Researcher: The target is an anti-sigma factor antagonist from Nitrospinota, possibly a single domain of it, and the binder is a nanobody.

Target sequence: MASQGIEIAKANNNGIVSLSLKGYMDMNSSPDVREVLTQHFGGGTKAIIVDLSEVPYIDSSGIATLVEGLQWSHSSEKKFRLVGLTPTVKDIFEIARLLQVFEVFGTLEEATQGV

Starting nanobody: QVQLVESGGGLVQPGGSLRLSCAASGFLPGLFRFFAMGWFRQAPGQGLEAVAAISGDGDITYYADSVKGRFTISRDNSKNTLYLQMNSLRAEDTAVYYCAAGSFRELLQGGEPYYWGQGTLVTVSS

A model of the two together, with the target as the first chain:
């Protein structure tokens, strides 16, 4: 049983930070994602967009990480947006009643509008 | 802004009991339940010690060996509140107790919680 990391690709375009994740977002990988996210909880950031289109599974640790990002966006009056929920992740969000909580988009282009 | 505020500390004799509370504010409605919660303590001249932790929905708990059987962690997600019932208190339980929120793994490993309280002092002395 090998521990798996998550691939994190980051881009920052004039304060719009996008994180593209590939792999499971679980208790083993979520600390790495959190570390990258919190680096951008700052004054230069206008929005954080998390691309989940290559995330086939998320657990309670991954959900807590995303909820922390949403809490940041409300406390700072910035944006925290999600892109590309896979079918399993979408079902998990629906069961946890998170679909109405996050701003979720189909594409990165859609998620950057109004920012 | 998320804030955690502890209460219920004080002076108690050995063998006595105290109940600590941690009131969470600033969470968006319904989101407190997504965070694991824990109690940490720091005795004079000592490092920070994880005391107990509880999962977001309350179904999994952890206790340090030093408190197992004497302390009970619980939470009330309808009131955004975490509790620590401390029974059979001993002098070595004297410490500042901190409430924390984060992921369950980080609370268990002494990692960096997402939110910290300011602490409440518990003194066990005759």
């Amino acid at each position: 049983m090998a521990s798996q990391g998550i691939e994190i690709a980051k881009a920052n375009n004039n304060g719009i930070v996008s994180l593209s994740l590939k792999g499971y977002m679980d208790m083993n990988s979520s600390p790495d994602v959190r570390e990258v996210l919190t680096q951008h909880f700052g004054g230069g950031t206008k929005a954080i967009i998390v691309d989940l289109s290559e995330v086939p599974y998320i657990d309670s640790s991954g959900i807590a990480t995303l909820v922390e990002g949403l809490q940041w966006s409300h406390s700072s009056e910035k944006k925290f947006r999600l892109v590309g929920l896979t079918p399993t992740v979408k079902d998990i969000f629906e069961i946890a009643r998170l679909l109405q909580v996050f701003e979720v988009f189909g594409t990165l282009e859609e998620a950057t509008q109004g920012v | 802004q998320v804030q955690l505020v502890e209460s219920g500390g004080g002076l108690v004799q050995p063998g006595g009991s105290l109940r600590l509370s941690c009131a969470a504010s600033g969470f968006l409605p319904g989101l407190f339940r997504f965070f694991a919660m824990g109690w940490f303590r720091q005795a004079p001249g000592q490092g920070l010690e994880a005391v107990a932790a509880i999962s977001g929905d309350g179904d999994i708990t952890y206790y340090a060996d030093s408190v197992k059987g004497r302390f009970t962690i619980s939470r009330d997600n309808s009131k955004n509140t975490l509790y620590l019932q401390m029974n059979s208190l001993r002098a070595e339980d004297t410490a500042v107790y901190y409430c924390a929120a984060g992921s369950f793994r980080e609370l268990l490993q002494g990692g960096e919680p997402y939110y910290w309280g300011q602490g409440t002092l518990v003194t066990v002395s005759s």

Where do they meet?

Modeller: At a mostly helical site. Both the structures and the outcomes here come from computation, and no affinity is measured. Residues are numbered sequentially along each chain, without an antibody scheme.

In the nanobody's CDR1 loop, Leu28 lies against target Leu70, Gln71 and His74, while Leu31, Phe34 and Phe35 cover a largely hydrophobic patch around target Val67. In CDR3, Arg105 reaches target Met27 and Asn28, and Tyr114 sits among target Arg34, Ala64, Thr65 and Glu68.

Researcher: What does the first trial, p.Leu107Tyr in CDR3, do?

Modeller: Predicted binding is improved, and this becomes the working design. Neither side chain touches the target steadily, so the effect is probably indirect. Binder Leu108 and Gln109 now meet target Met27, and binder Arg105 gains contact with target Pro31 while losing its hydrogen bond to Asn28. Binder Phe34 loses contact with target Ala96.

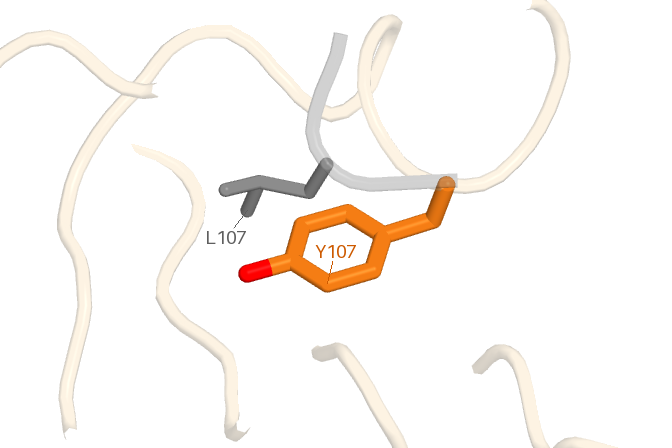
The p.Leu107Tyr mutation, with the old side chain gray and the new one orange; target residues, blue in close-ups, are too distant to appear here. In every panel, a dashed line is a polar contact in that particular model; some don't hold up in repeat predictions, and the text doesn't count them.

Researcher: And p.Ser103Ala, in the same loop?

Modeller: It ranks lower, so serine stays. Ser103 rests against target Ser61, whereas alanine has no lasting contact, suggesting that the hydroxyl suits this polar spot. Binder Leu108 and Gln109 also let go of target Met27, although Phe34 regains target Ala96.

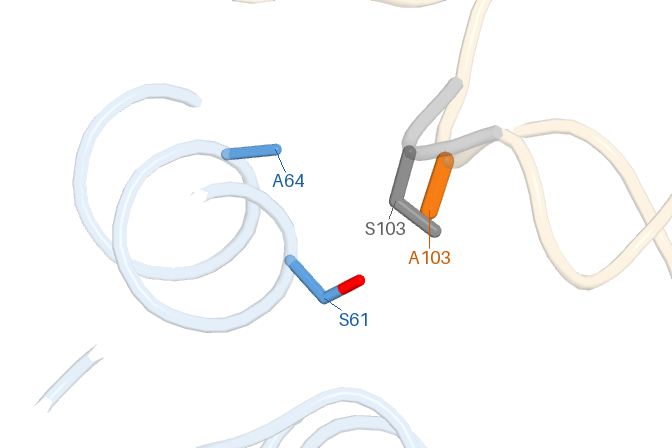
The p.Ser103Ala mutation beside target Ser61 and Ala64.

Researcher: How does p.Phe34Arg in CDR1 fare?

Modeller: It is predicted to diminish binding sharply. Phe34 nestles against target Ile63, Val67 and Leu98, all hydrophobic. The arginine variant cannot be placed reliably, so its contacts are unknown, but burying a charge in that patch would plausibly be costly.

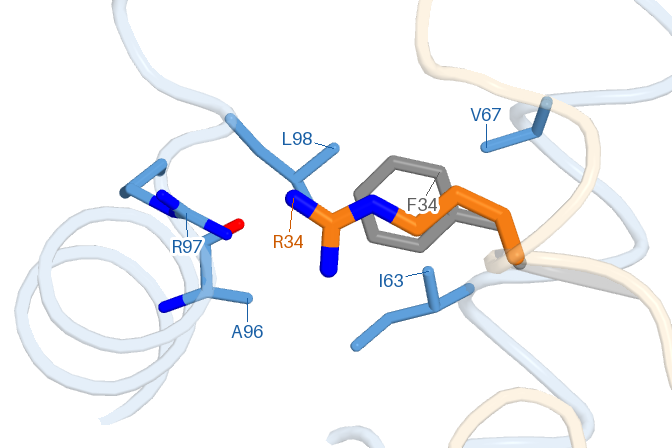
The p.Phe34Arg variant laid onto the earlier pose, with target Ile63, Val67, Ala96 and Leu98.

Researcher: What about p.Tyr114Gln in CDR3?

Modeller: That mutation is computed to be highly unfavorable. The tyrosine lies against target Arg34, Ala64 and Glu68 and hydrogen-bonds to Thr65. With glutamine, no dependable binding arrangement emerges. Its amide can form hydrogen bonds, but probably cannot replace the ring's broad surface.

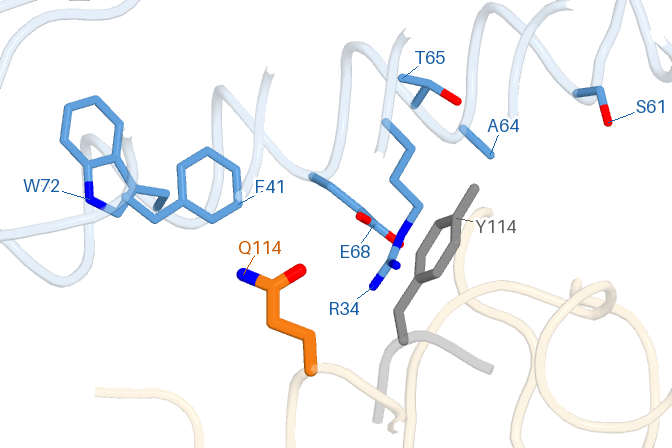
The p.Tyr114Gln mutation amid target residues including Arg34, Ala64, Thr65 and Glu68.

Researcher: What happens with p.Tyr107Trp?

Modeller: It is predicted to boost binding, and Trp107 joins the working design. Like tyrosine, tryptophan makes no persistent target contact here, and binder Gln109 loses its contact with target Met27. The contacts do not explain the gain; the larger ring might influence the shape of CDR3.

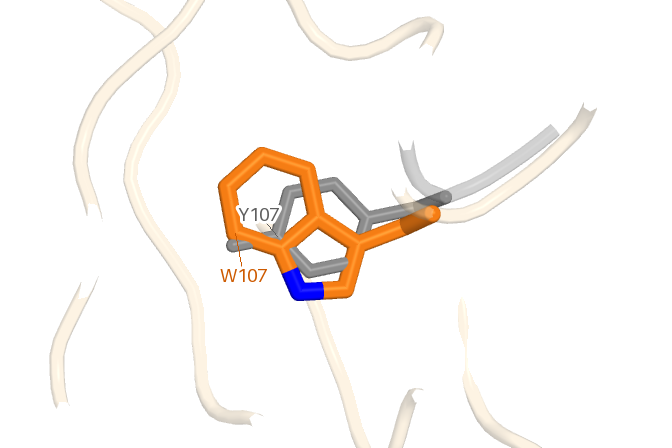
The p.Tyr107Trp mutation, with no target residue near enough to draw.

Researcher: And p.Leu28Ile in CDR1?

Modeller: Predicted binding is greatly reduced. Yet isoleucine keeps leucine's contacts with target Leu70, Gln71 and His74, including the backbone hydrogen bond to Gln71. The differences lie in CDR3. Binder Arg105 loses contact with target Pro31 and its hydrogen bond to the Met27 backbone, gaining a salt bridge to target Asp59. Binder Glu106 picks up target Pro31 and Ser61. These exchanges offer no clear reason for so large a drop.

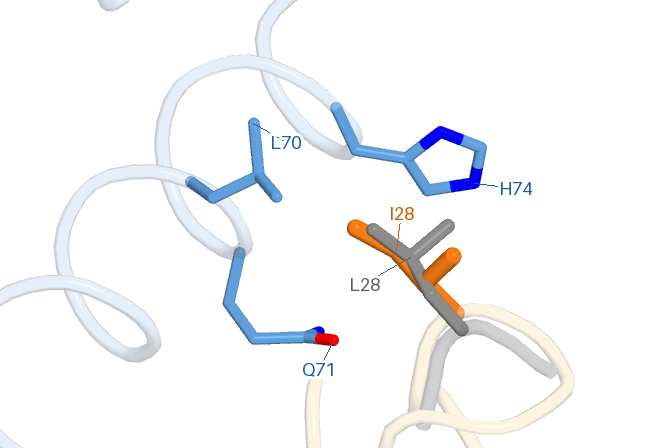
The p.Leu28Ile mutation against target Leu70, Gln71 and His74.

Researcher: What does p.Tyr114Arg give?

Modeller: A design that ranks far lower. Arginine forms a salt bridge with target Glu68 and touches Phe41, while the backbone of binder Glu112 gains a hydrogen bond to target Arg34. However, tyrosine's contacts with target Arg34, Ala64 and Thr65 disappear. Pairing charges apparently cannot make up for the ring's fit.

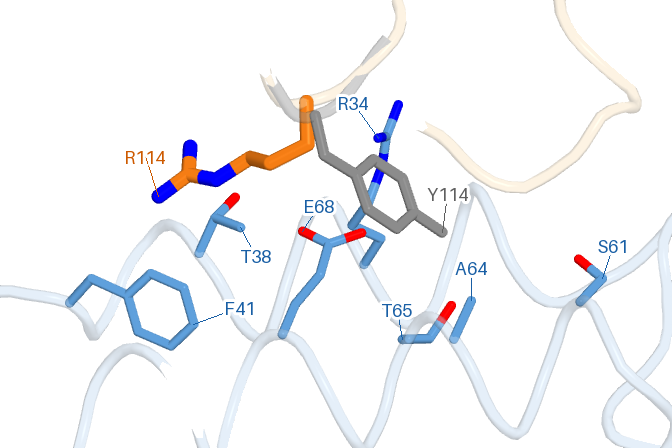
The p.Tyr114Arg mutation with target Arg34, Phe41, Ala64, Thr65 and Glu68.

Researcher: How about p.Gly102Asp in CDR3?

Modeller: It is computed to be strongly unfavorable. Glycine only grazes target Ala64. Aspartate makes a salt bridge with target Arg34, but also approaches the negatively charged Glu68, and the nanobody shifts. Binder Ser103 moves from target Ser61 to Ala64 and Glu68, while binder Arg105 loses its hydrogen bond to target Met27 and its contact with Pro31. Both repulsion and added bulk may contribute.

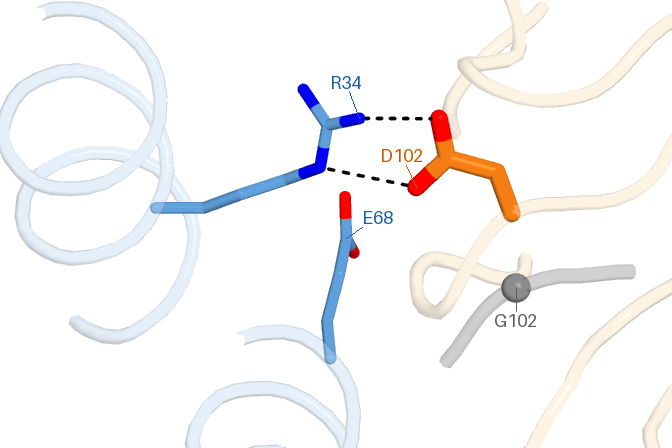
The p.Gly102Asp mutation near target Arg34 and Glu68.

Researcher: And p.Tyr114Phe?

Modeller: This ranks higher, so the working design now carries Phe114 alongside Trp107. The ring still lies against target Arg34, Ala64 and Glu68, and a packing contact replaces the hydrogen bond to Thr65. The hydroxyl thus appears dispensable. One possibility is that its hydrogen bond does not repay the cost of taking it out of water.

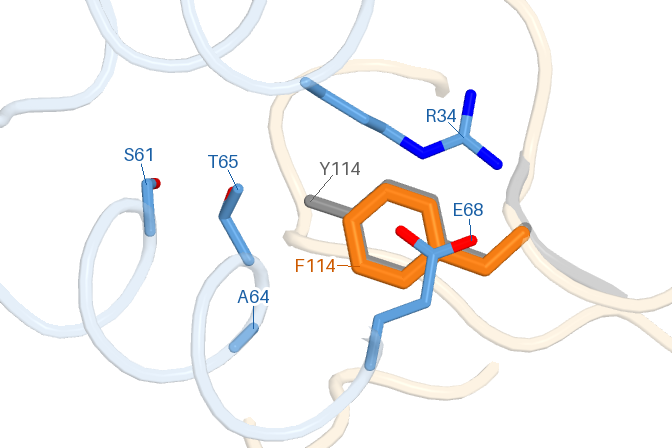
The p.Tyr114Phe mutation among target Arg34, Ser61, Ala64, Thr65 and Glu68.

Researcher: What comes of p.Gly102Ala?

Modeller: Predicted binding is reduced by a wide margin. Glycine's faint touch on target Ala64 gives way to no stable contact. Binder Ser103 loses a backbone hydrogen bond to target Ser61, Leu108 leaves target Met27, and Phe114 leaves target Thr65. Since alanine and aspartate both fare poorly, the loop probably needs glycine's small size or backbone freedom.

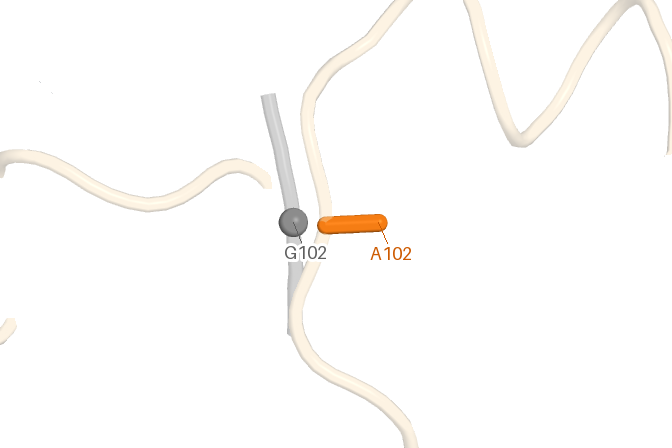
The p.Gly102Ala mutation, with no target residue within drawing range.

Researcher: What about p.Leu108Ile, also in CDR3?

Modeller: Predicted binding is essentially unchanged, and the working design keeps leucine. Both isomers rest on target Met27, whose flexible, nonpolar side chain may accommodate either shape.

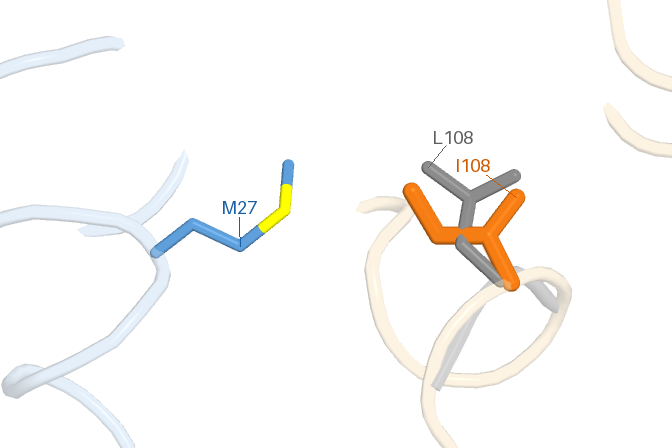
The p.Leu108Ile mutation next to target Met27.

Researcher: How does p.Phe114Leu compare?

Modeller: It ranks much lower. Leucine keeps target Glu68 and reaches Phe41, but gives up Arg34, Ala64 and Thr65. Binder Ser103 and Leu108 also lose target Ser61 and Met27, respectively, although binder Glu106 gains a salt bridge with target Arg34. Hydrophobicity alone seems insufficient without a flat ring.

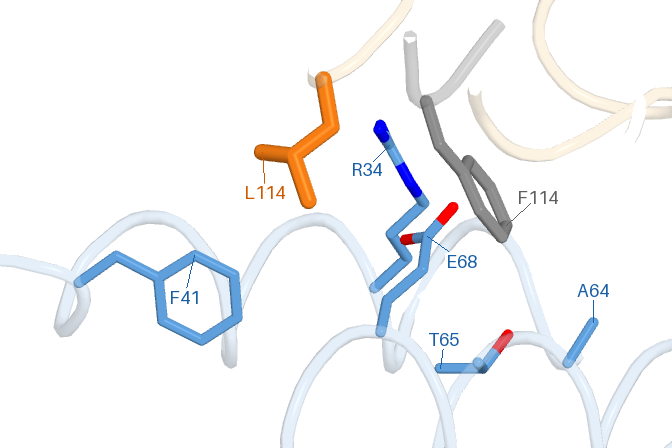
The p.Phe114Leu mutation with target Arg34, Phe41, Ala64, Thr65 and Glu68.

Researcher: And p.Phe114Gln?

Modeller: Glutamine is predicted to diminish binding severely. Whereas phenylalanine fits among target Arg34, Ala64, Thr65 and Glu68, this variant has no trustworthy placement. That echoes the earlier glutamine trial and again points to a need for an aromatic side chain.

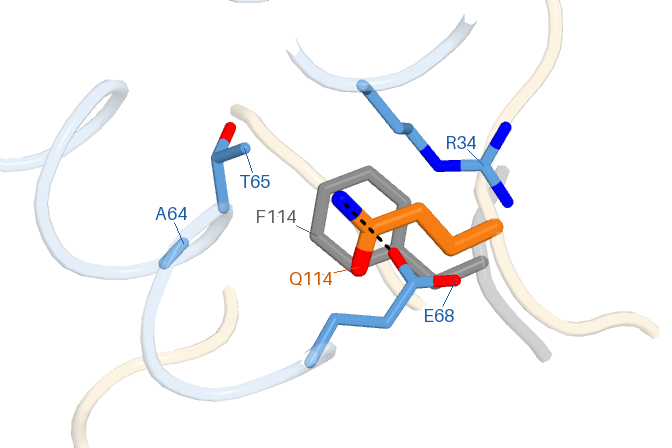
The p.Phe114Gln mutation beside target Arg34, Ala64, Thr65 and Glu68.

Researcher: What does p.Tyr115Trp do, one position along CDR3?

Modeller: It is computed to be very unfavorable. Tyr115 only brushes target Glu68 and Gln71. Tryptophan settles against Glu68, and binder Phe35 gains target Ala64, but binder Ser103 detaches from target Ser61, as does Leu108 from target Met27. The bulkier ring may disturb how the rest of the loop sits.

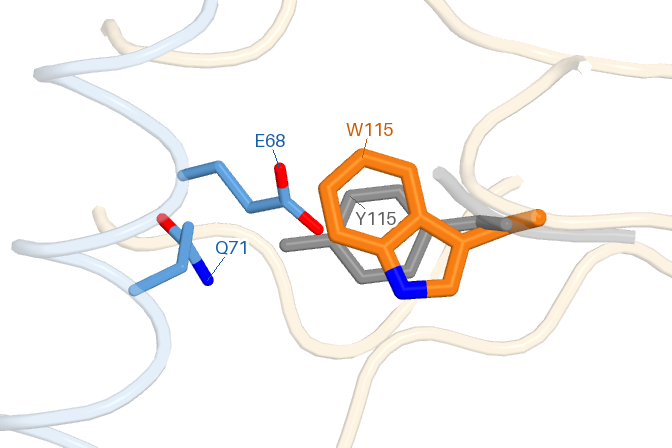
The p.Tyr115Trp mutation near target Glu68 and Gln71.

Researcher: How does p.Leu28Ile fare with Phe114 in place?

Modeller: Again, predicted binding is much reduced. Isoleucine retains target Gln71 and His74 and even adds Leu70, but binder Ser103 loses target Ser61, and Arg105 loses target Pro31. Both trials of this mutation alter CDR3 contacts, so branching next to the backbone may affect how the whole nanobody is seated, though the cause is uncertain.

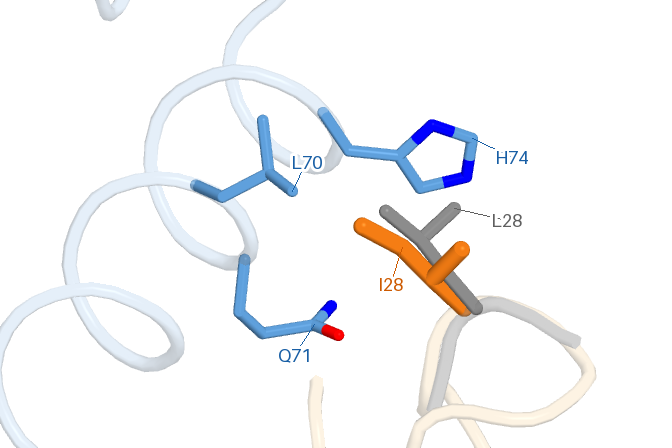
The p.Leu28Ile mutation with target Leu70, Gln71 and His74.

Researcher: And p.Tyr115Phe?

Modeller: It ranks far lower, and tyrosine stays. The variant cannot be positioned with confidence, and tyrosine's glancing contacts with target Glu68 and Gln71 do not explain why. Since tryptophan also fares badly, tyrosine's particular shape and hydroxyl may help support the nanobody's own loop.

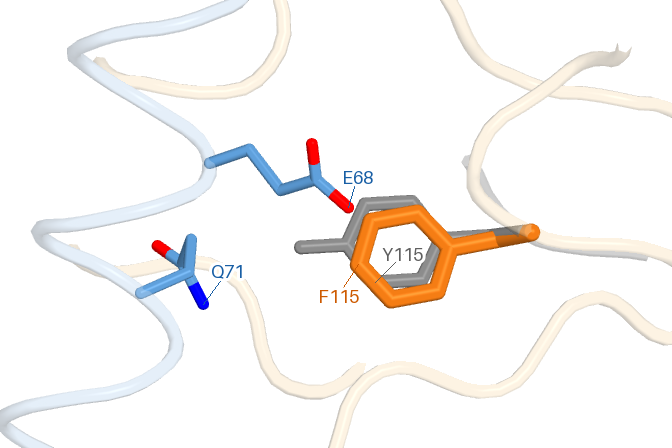
The p.Tyr115Phe variant laid onto the earlier pose, with target Glu68 and Gln71.

Researcher: Which design is best overall?

Modeller: The one carrying p.Leu107Trp and p.Tyr114Phe. It ranks far higher than the starting nanobody, and its interface is predicted with confidence.

Final sequence: QVQLVESGGGLVQPGGSLRLSCAASGFLPGLFRFFAMGWFRQAPGQGLEAVAAISGDGDITYYADSVKGRFTISRDNSKNTLYLQMNSLRAEDTAVYYCAAGSFREWLQGGEPFYWGQGTLVTVSS

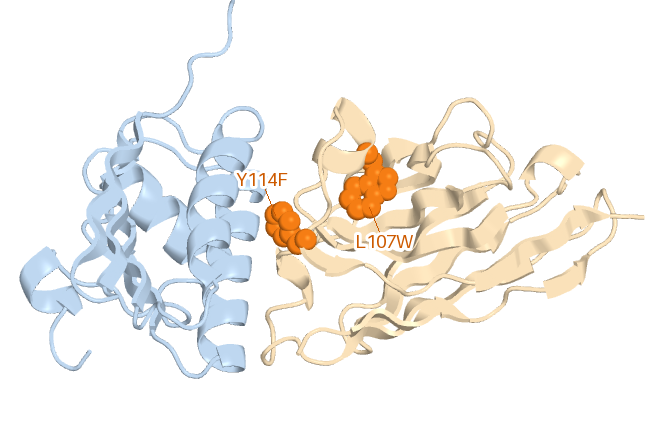
The whole final complex, with the target pale blue, the nanobody pale orange, and its changed side chains, Trp107 and Phe114, as orange spheres.

Researcher: So what does this target want from a binder?

Modeller: The predictions favor aromatic rings at two places: binder Phe34 on target Ile63, Val67 and Leu98, and binder Phe114 among target Arg34, Ala64, Thr65 and Glu68. They also favor leucine at binder position 28, against target Gln71 and His74. Binder Leu31, Phe35 and Arg105 add contacts, but no trial tests them.

Elsewhere in CDR3, they favor glycine at 102, serine at 103 facing target Ser61, and leucine or isoleucine at 108 on target Met27. A large aromatic at 107 and tyrosine at 115 are preferred despite little direct contact.

The predictions argue against arginine at binder position 34, isoleucine at 28, added bulk at 102, and swapping Tyr115 for another aromatic. They also disfavor giving up the ring at 114, even in exchange for a salt bridge.